Client: Our target is a bacterial nucleotidyltransferase domain-containing protein: MSQISALGDLPPCTVEQINSVLRRFPEIRWVKLYGSRAMGRHRPGSDIDLAFSAPHDCSAALAGALEDLPTPYLVDVTHWESLRHEGLRRHIATVGLPWPEAHGHP

The starting binder is an antibody Fv: VH: QVQLVQSGAEVKKPGASVKVSCKASGYTFTDDTINWVRQAPGQGLEWMGEIDIDYNSPYYDEKFQGRVTMTRDTSISTAYMELSRLRSDDTAVYYCARSTYYDSDDEYYWGQGTTVTVSS VL: DIQMTQSPSFLSASVGDRVTITCRASQSISHRLAWYQQKPEKAPKRLIYKAFRRASGVPSRFSGSGSGTEFTLTISSLQPEDFATYYCQQHRPFFSTFGQGTKLEIK

Predicted complex (target, then binder):
């Protein structure tokens, strides 16, 4: 059945709630799930770690909008283009899983 | 069980360098980051920097830039912190601590500390 | 650089009291804040991470709250073993900072 419903062991309703916020940021080029959920090392209550690409760092506004969601999960966001940590960049690039329906197109 | 075991106490003269080791066990050493934190007598905790073990990428606090070097040897699961041009106010307990930047739920484990005394 | 400022610098309280320690960040750090307890001659022990998550084995009387720039550690019913210095810590992959500490004395 749907691989989207199994993404990081997250409920489909939670994925859609996050997507509703992401759609408010059309400058986002892509979103990837990373961290323990992407690696399958998570617990049921583990955080949702998202990386996103955008021409400008909107992570503060995005984080604020995500914190307003009525979900039990903490969502952490990282702006790809401003990220200087090589280890985290390689982790996102190699382990990161594409987040569904959460991208803008040129 | 995660363990970080540090080298023993050191006494140094002003102007010398000190190199503290931190040997890791109980996890995959290359998956994580080793932080270095010091504490002068009667003072608070002071973060000095960190090193991404897999990529050998150190990140230093501005205060220590130019005097600190953080390295590692993955063949023996050991991280090192070297502080040069020592002054008497570098007298402190130096801790290493393991963290991860890609698992926000992971615990931060500390070594036992290494006392470095800088005196003439 | 992000500066972390704790208040109060020291606190005296009785067993059974509810105590609150505050930490302020110079700019938003979202929920990337931890609380540590340090007893004399011991390494720090993490109590809280991600602003409100209790670390394994930490008693339920310890709780954290806040996000953005203002954070609080609360001890709901102070015990004799809670005599210690408490630190907040901001950390991200390529830098971290500690608050200056709060000494808690039991009286």
């Amino acid at each position: 059945m749907s691989q989207i419903s199994a993404l990081g062991d997250l409920p489909p309703c939670t994925v859609e709630q996050i997507n509703s916020v992401l759609r408010r940021f059309p400058e986002i080029r892509w979103v990837k799930l990373y961290g323990s959920r992407a690696m399958g090392r998570h617990r049921p209550g583990s955080d949702i770690d998202l990386a996103f690409s955008a021409p400008h760092d909107c992570s503060a506004a995005l984080a604020g909008a995500l914190e307003d969601l009525p979900t039990p999960y903490l969502v952490d966001v990282t702006h790809w283009e401003s990220l200087r940590h090589e280890g985290l960049r390689r982790h996102i690039a190699t382990v990161g899983l594409p987040w569904p329906e959460a991208h803008g197109h040129p | 069980q995660v363990q970080l075991v540090q080298s023993g106490a050191e006494v140094k003269k002003p102007g010398a360098s000190v190199k503290v080791s931190c040997k890791a066990s109980g996890y995959t050493f290359t998956d994580d980051t080793i932080n270095w934190v010091r504490q002068a007598p009667g003072q608070g905790l002071e973060w000095m920097g960190e090193i991404d073990i897999d990529y050998n990428s150190p990140y230093y606090d501005e205060k220590f830039q130019g005097r600190v070097t953080m390295t590692r040897d993955t063949s023996i699961s050991t991280a090192y912190m070297e502080l040069s041009r020592l002054r008497s106010d570098d007298t402190a307990v130096y801790y290493c601590a393991r963290s991860t930047y890609y698992d926000s739920d992971d615990e931060y484990y500390w070594g036992q500390g290494t006392t470095v005394t800088v005196s003439s | 650089d992000i500066q972390m400022t704790q208040s109060p610098s020291f606190l005296s309280a009785s067993v059974g009291d509810r105590v609150t320690i505050t930490c302020r960040a110079s700019q938003s750090i979202s929920h990337r804040l931890a609380w540590y307890q340090q007893k004399p001659e011991k390494a720090p022990k993490r109590l809280i991470y991600k602003a409100f998550r209790r670390a394994s084995g930490v008693p339920s009387r310890f709780s954290g709250s806040g996000s953005g720039t203002e954070f609080t550690l609360t001890i709901s019913s102070l015990q004799p073993e809670d005599f210690a210095t408490y630190y907040c810590q901001q950390h991200r992959p390529f830098f971290s900072t500690f608050g200056q500490g709060t000494k808690l004395e039991i009286k």

How does it sit on the target?

Consultant: Every structure and binding effect here is computed, and none is measured. Binder residues carry HC or LC, for heavy or light chain, and are numbered sequentially along each; unprefixed residues are the target's.

HC D52, HC Y55, HC Y59, HC Y101, LC P93 and LC F94 gather around loop residue H85 and the helix after it. LC R32, LC K50 and LC R53 form salt bridges with an acidic strand surface bearing D47 and D76, while LC H31 and LC F52 lie against L74.

Client: HC Y101, in CDR-H3, rests against H85, G87 and L88. Does binding get worse or better with HC Y101S?

Consultant: Most likely neither, so the parent, our best design so far, stays. Serine only grazes M39, but HC Y102 moves from M39 onto G87 and L88, which may compensate for the missing ring.

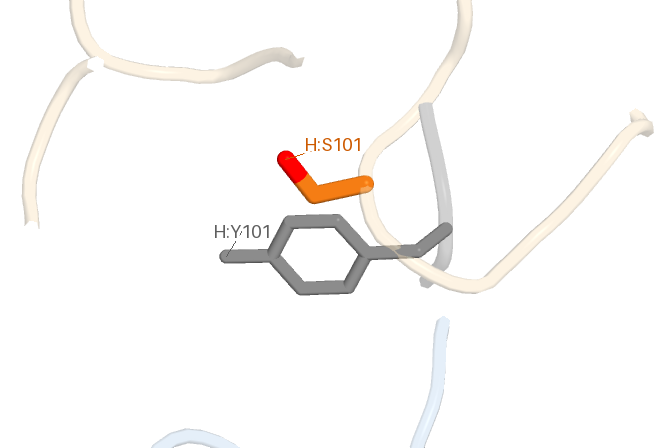
HC Y101S with the old binder laid onto the new pose, the old side chain gray and the new orange; target residues, blue in close-ups, are too distant to appear. The close-ups each come from a single predicted structure, whose polar contacts are dashed; the description keeps to bonds found in a majority of the models.

Client: HC D31, in CDR-H1, forms a salt bridge with R41. Is HC D31K a downgrade from the parent?

Consultant: No, essentially a lateral move in the predictions, and it is not kept. Lysine hardly reaches R41, and the pose shifts, taking HC Y55 off R90 and HC Y59 off H85. That salt bridge seems dispensable.

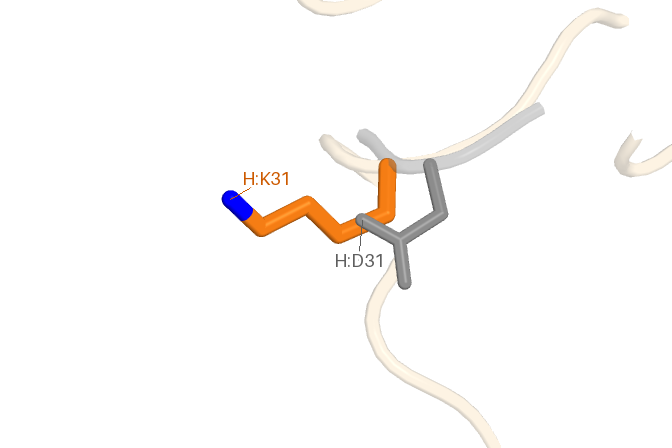
HC D31K, with the old binder laid onto the new pose.

Client: LC Y49, in the framework, has no stable target contact. Does LC Y49F leave binding unchanged?

Consultant: Yes, predicted binding is about the same, and the parent stays. Phenylalanine makes no lasting contact either, so the hydroxyl appears to matter little.

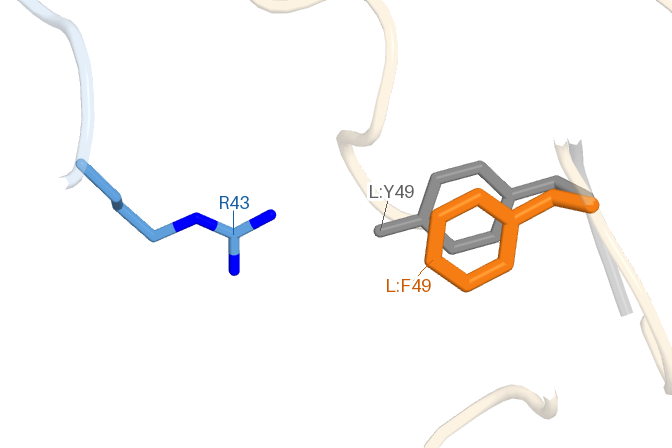
LC Y49F with target R43.

Client: HC Y108, in CDR-H3, also lacks a stable contact. Is HC Y108F harmful or helpful to the complex?

Consultant: Harmful, by prediction, so it is dropped. Phenylalanine does not engage the target, yet the pose shifts. The contacts do not explain the loss.

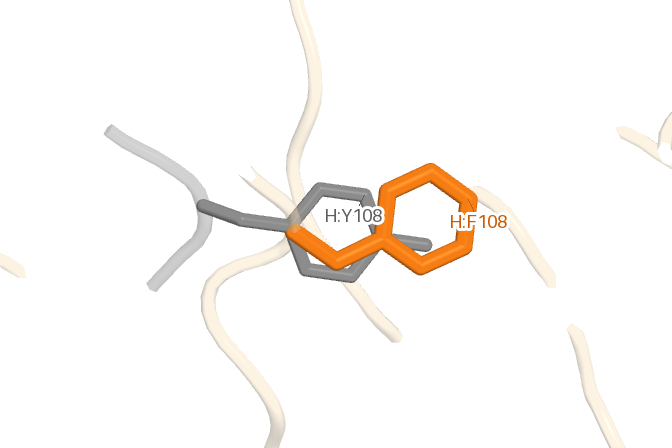
Close-up of HC Y108F.

Client: LC S30, in CDR-L1, hydrogen-bonds to E67. Consider LC S30L. Does it raise, lower or preserve binding?

Consultant: It raises predicted binding, and this variant becomes the parent. Leucine gives up the hydrogen bond and settles against A63, on a helix. Covering that small nonpolar side chain is probably worth more than a polar bond that competes with water.

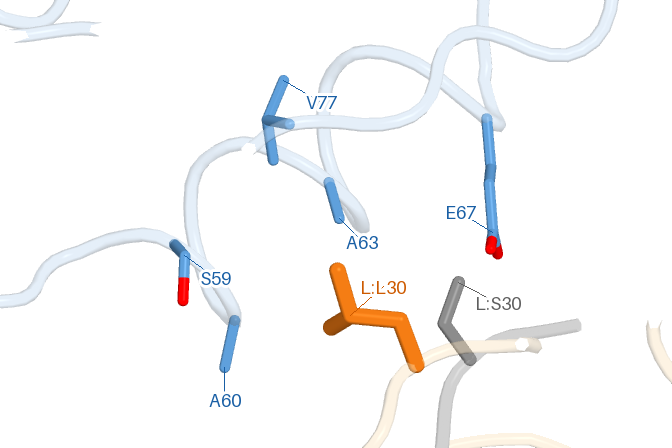
LC S30L with target S59, A60, A63, E67 and V77.

Client: HC T33, in CDR-H1, has no regular contact with the target. Does binding get worse or better with HC T33D?

Consultant: Better, the predictions say, and the change is carried forward. Aspartate touches H85 and hydrogen-bonds to it, plausibly because a carboxylate is a good acceptor for a histidine NH. Relative to the parent, HC D52 gains contacts with H85 and the G87 backbone, and LC S67 bonds to E67. Links from HC D31 to R41, HC E50 to H85 and HC D105 to the D47 backbone disappear, so the benefit may reflect the wider rearrangement too.

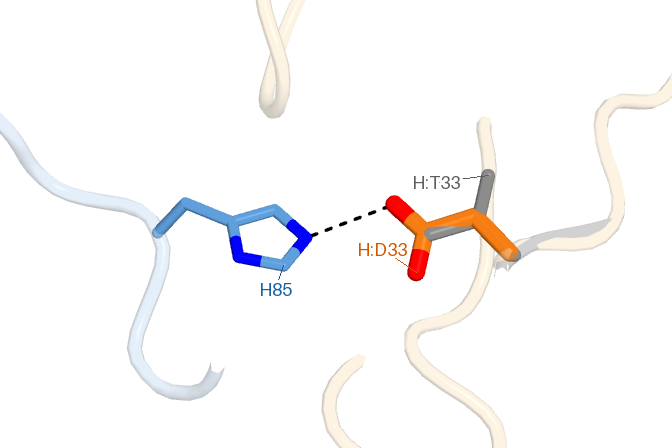
HC T33D with target H85, the old binder laid onto the new pose.

Client: LC L30 now lies against S59 and A63. Should LC L30R be considered a downgrade?

Consultant: Yes, a large predicted downgrade, so leucine stays. Arginine still meets A63 but leaves S59. Hydrogen bonds also vanish between HC S57 and E86, LC R32 and the V77 backbone, and LC S67 and E67. A long, charged side chain probably fits this patch poorly and unsettles other contacts.

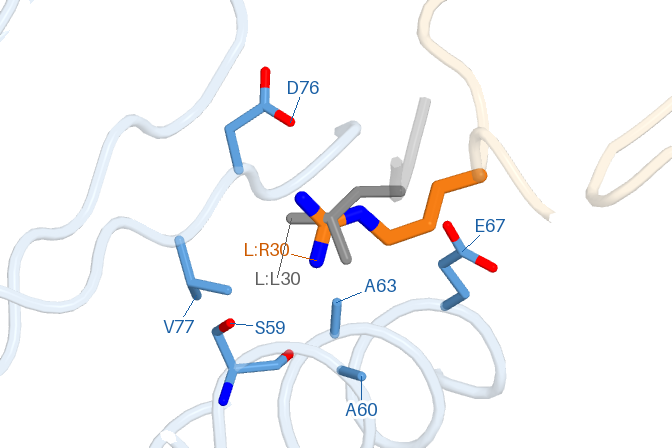
LC L30R with target S59, A60, A63, E67, D76 and V77.

Client: LC P93, in CDR-L3, nestles against H85 and L88. Does LC P93Q leave binding unchanged?

Consultant: No, predicted binding drops sharply, and proline stays. Glutamine holds no stable contact. The compact proline ring likely supplies both a nonpolar surface and a backbone constraint that a flexible amide cannot replace.

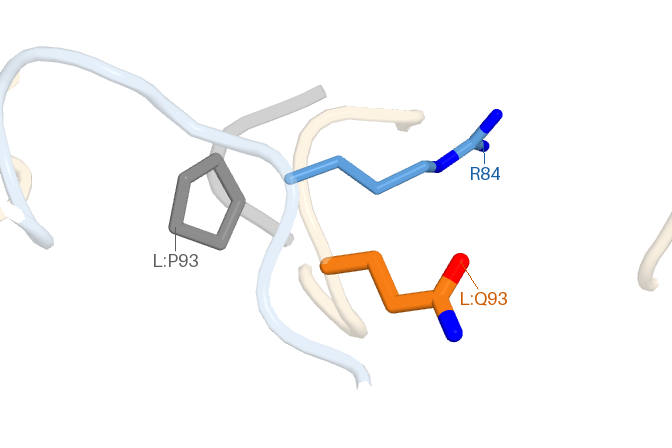
LC P93Q with target R84, the old binder laid onto the new pose.

Client: Back to LC L30, against S59 and A63. Is LC L30F harmful or helpful?

Consultant: Very harmful in the predictions, so it is discarded. Phenylalanine reaches A60 as well as S59 and A63, so lost contacts are not the explanation. The rigid ring may be too bulky to sit comfortably against this helix.

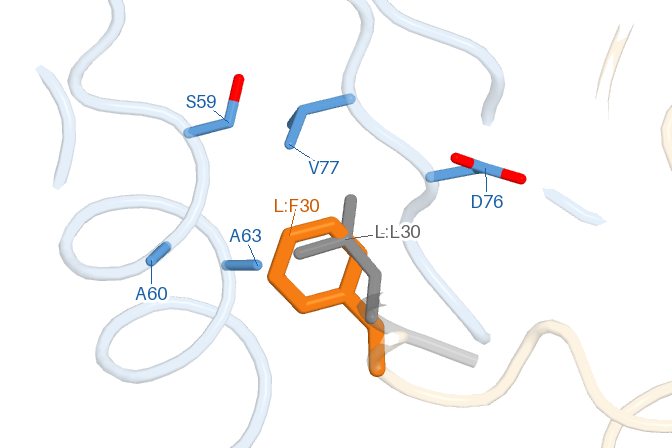
LC L30F with target S59, A60, A63, D76 and V77.

Client: HC D52, in CDR-H2, touches H85 and hydrogen-bonds to the G87 backbone. Does HC D52R raise, lower or preserve binding?

Consultant: It greatly lowers computed binding, and the parent stands. Arginine finds no steady partner. HC D33 loses its bond to H85, and HC S57 and HC Y59 lose theirs to E86, although HC D31 regains R41. A short acceptor seems to suit the backbone at the start of this helix, whereas a long cation disrupts the surrounding network.

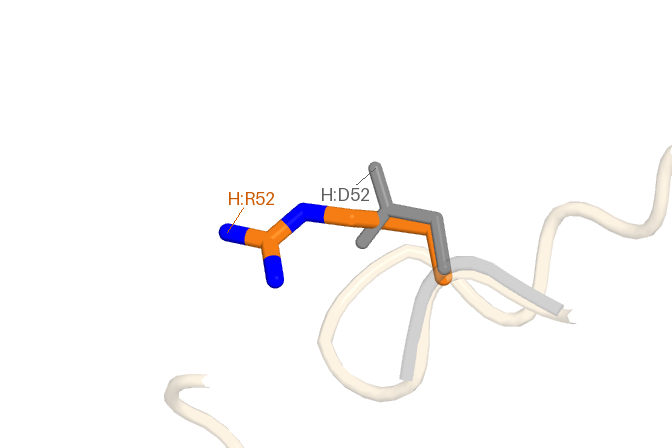
HC D52R, with the old binder laid onto the new pose.

Client: HC N56, in the same loop, makes no lasting contact. Is binding worse or better with HC N56D?

Consultant: Most likely neither, so the parent is retained. Aspartate also stays unengaged in the model, which probably explains why the added charge matters little.

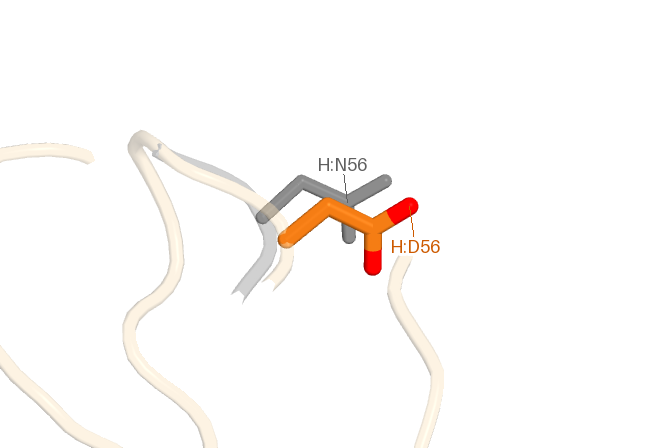
Close-up of HC N56D.

Client: HC D33 touches H85 and hydrogen-bonds to it. We would like to know whether HC D33H is a downgrade.

Consultant: Yes, a severe one by prediction, so aspartate stays. Histidine only brushes H85, HC D52 lets go of H85 and G87, and HC Y55 leaves G87. New salt bridges from HC D31 to R41 and HC D52 to R90, plus contact between HC S104 and D76, apparently cannot repay the disruption around H85.

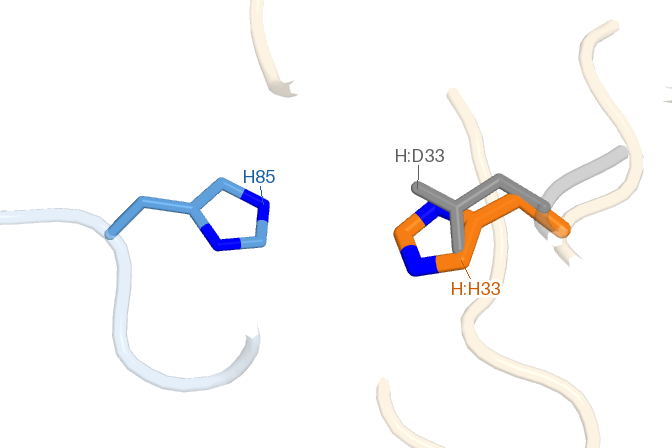
HC D33H with target H85, the old binder laid onto the new pose.

Client: LC F94, in CDR-L3, lies along L83, R84 and H85. Does LC F94G leave binding unchanged?

Consultant: No, predicted binding goes up, making this variant the parent. Glycine scarcely touches H85, so the contacts do not account for the gain. Removing the ring may relieve crowding, or glycine may let the loop bend more easily.

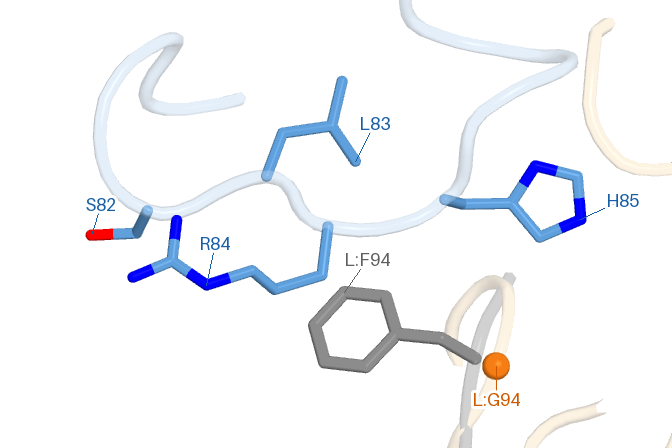
LC F94G with target S82, L83, R84 and H85.

Client: HC T100, in CDR-H3, has no stable partner on the target. Is HC T100N harmful or helpful?

Consultant: Neither; it is predicted to be roughly neutral and is not adopted. Asparagine finds no partner either, and HC Y55 loses contact with E86 at little apparent cost.

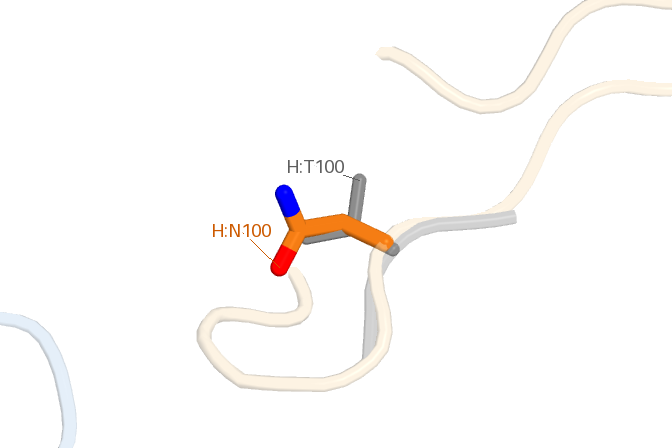
Close-up of HC T100N.

Client: LC H31, in CDR-L1, sits against E67 and L74 and hydrogen-bonds to E67. Consider LC H31R. Does it raise, lower or preserve binding?

Consultant: It roughly preserves modelled binding, so histidine stays. Arginine touches both residues and forms a salt bridge with E67, probably trading one polar interaction for another of similar worth.

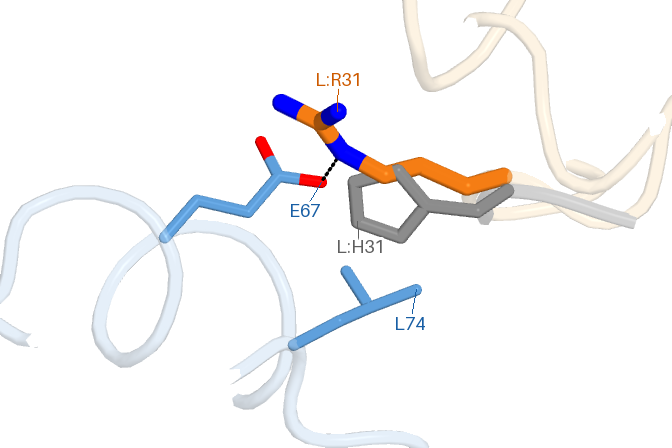
LC H31R with target E67 and L74.

Client: HC Y55, in CDR-H2, covers E86, G87 and R90. Does binding get worse or better with HC Y55L?

Consultant: Most likely neither, and the parent stays. In the model, leucine keeps E86 and R90 but loses G87, while HC D54 gains a salt bridge with R90. That may offset the smaller side chain.

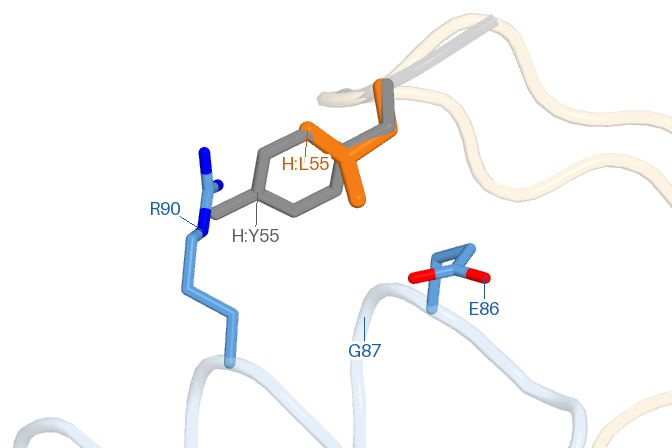
HC Y55L with target E86, G87 and R90.

Client: LC L30 still contacts S59 and A63. Is LC L30P a downgrade from the parent?

Consultant: Yes, a predicted downgrade, and it is set aside. Proline retains only A63. It is nonpolar, but likely lacks leucine's reach and may constrain the loop.

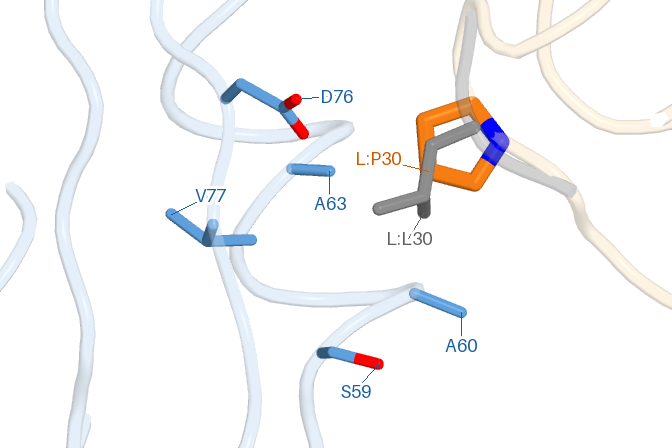
LC L30P with target S59, A60, A63, D76 and V77.

Client: LC R53, in CDR-L2, forms a salt bridge with D47. Does LC R53I leave binding unchanged?

Consultant: No, computed binding goes down, so arginine stays. Isoleucine makes no lasting contact. LC K50 now presses against D47, but that seems insufficient to replace a positive charge facing this acidic surface.

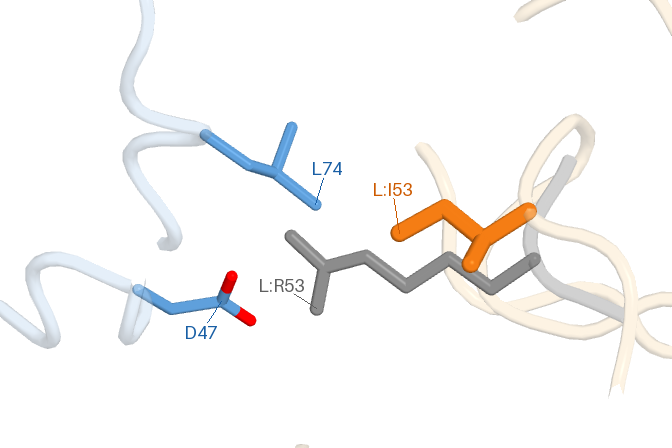
LC R53I with target D47 and L74.

Client: Which design comes out best overall?

Consultant: The one carrying LC S30L, HC T33D and LC F94G: VH: QVQLVQSGAEVKKPGASVKVSCKASGYTFTDDDINWVRQAPGQGLEWMGEIDIDYNSPYYDEKFQGRVTMTRDTSISTAYMELSRLRSDDTAVYYCARSTYYDSDDEYYWGQGTTVTVSS VL: DIQMTQSPSFLSASVGDRVTITCRASQSILHRLAWYQQKPEKAPKRLIYKAFRRASGVPSRFSGSGSGTEFTLTISSLQPEDFATYYCQQHRPGFSTFGQGTKLEIK

It is predicted to bind far better than the start, and its interface is modelled with confidence.

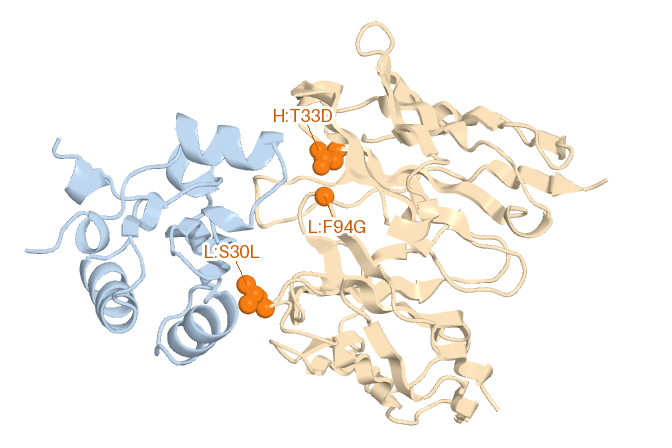
The whole final complex, with the target pale blue, the binder pale orange and the side chains that differ from the start as orange spheres.

Client: What does this target want from a binder?

Consultant: The predictions favor a close fit around H85 and the following helix: short acidic side chains at HC 33 and HC 52, proline at LC 93, and glycine over phenylalanine at LC 94. Against S59 and A63, they favor a medium-sized aliphatic side chain at LC 30, where leucine outdoes serine, proline, arginine and phenylalanine. They also favor keeping the positive charge at LC 53, opposite D47. LC R32 and LC K50 pair with the same acidic surface, though no variant tests them.

HC 31, HC 55, HC 101 and LC 31 tolerate the changes tried, without gain. The predictions argue against histidine at HC 33, arginine at HC 52 and glutamine at LC 93, and against removing the hydroxyl of HC Y108, even though that residue has no stable contact with the target.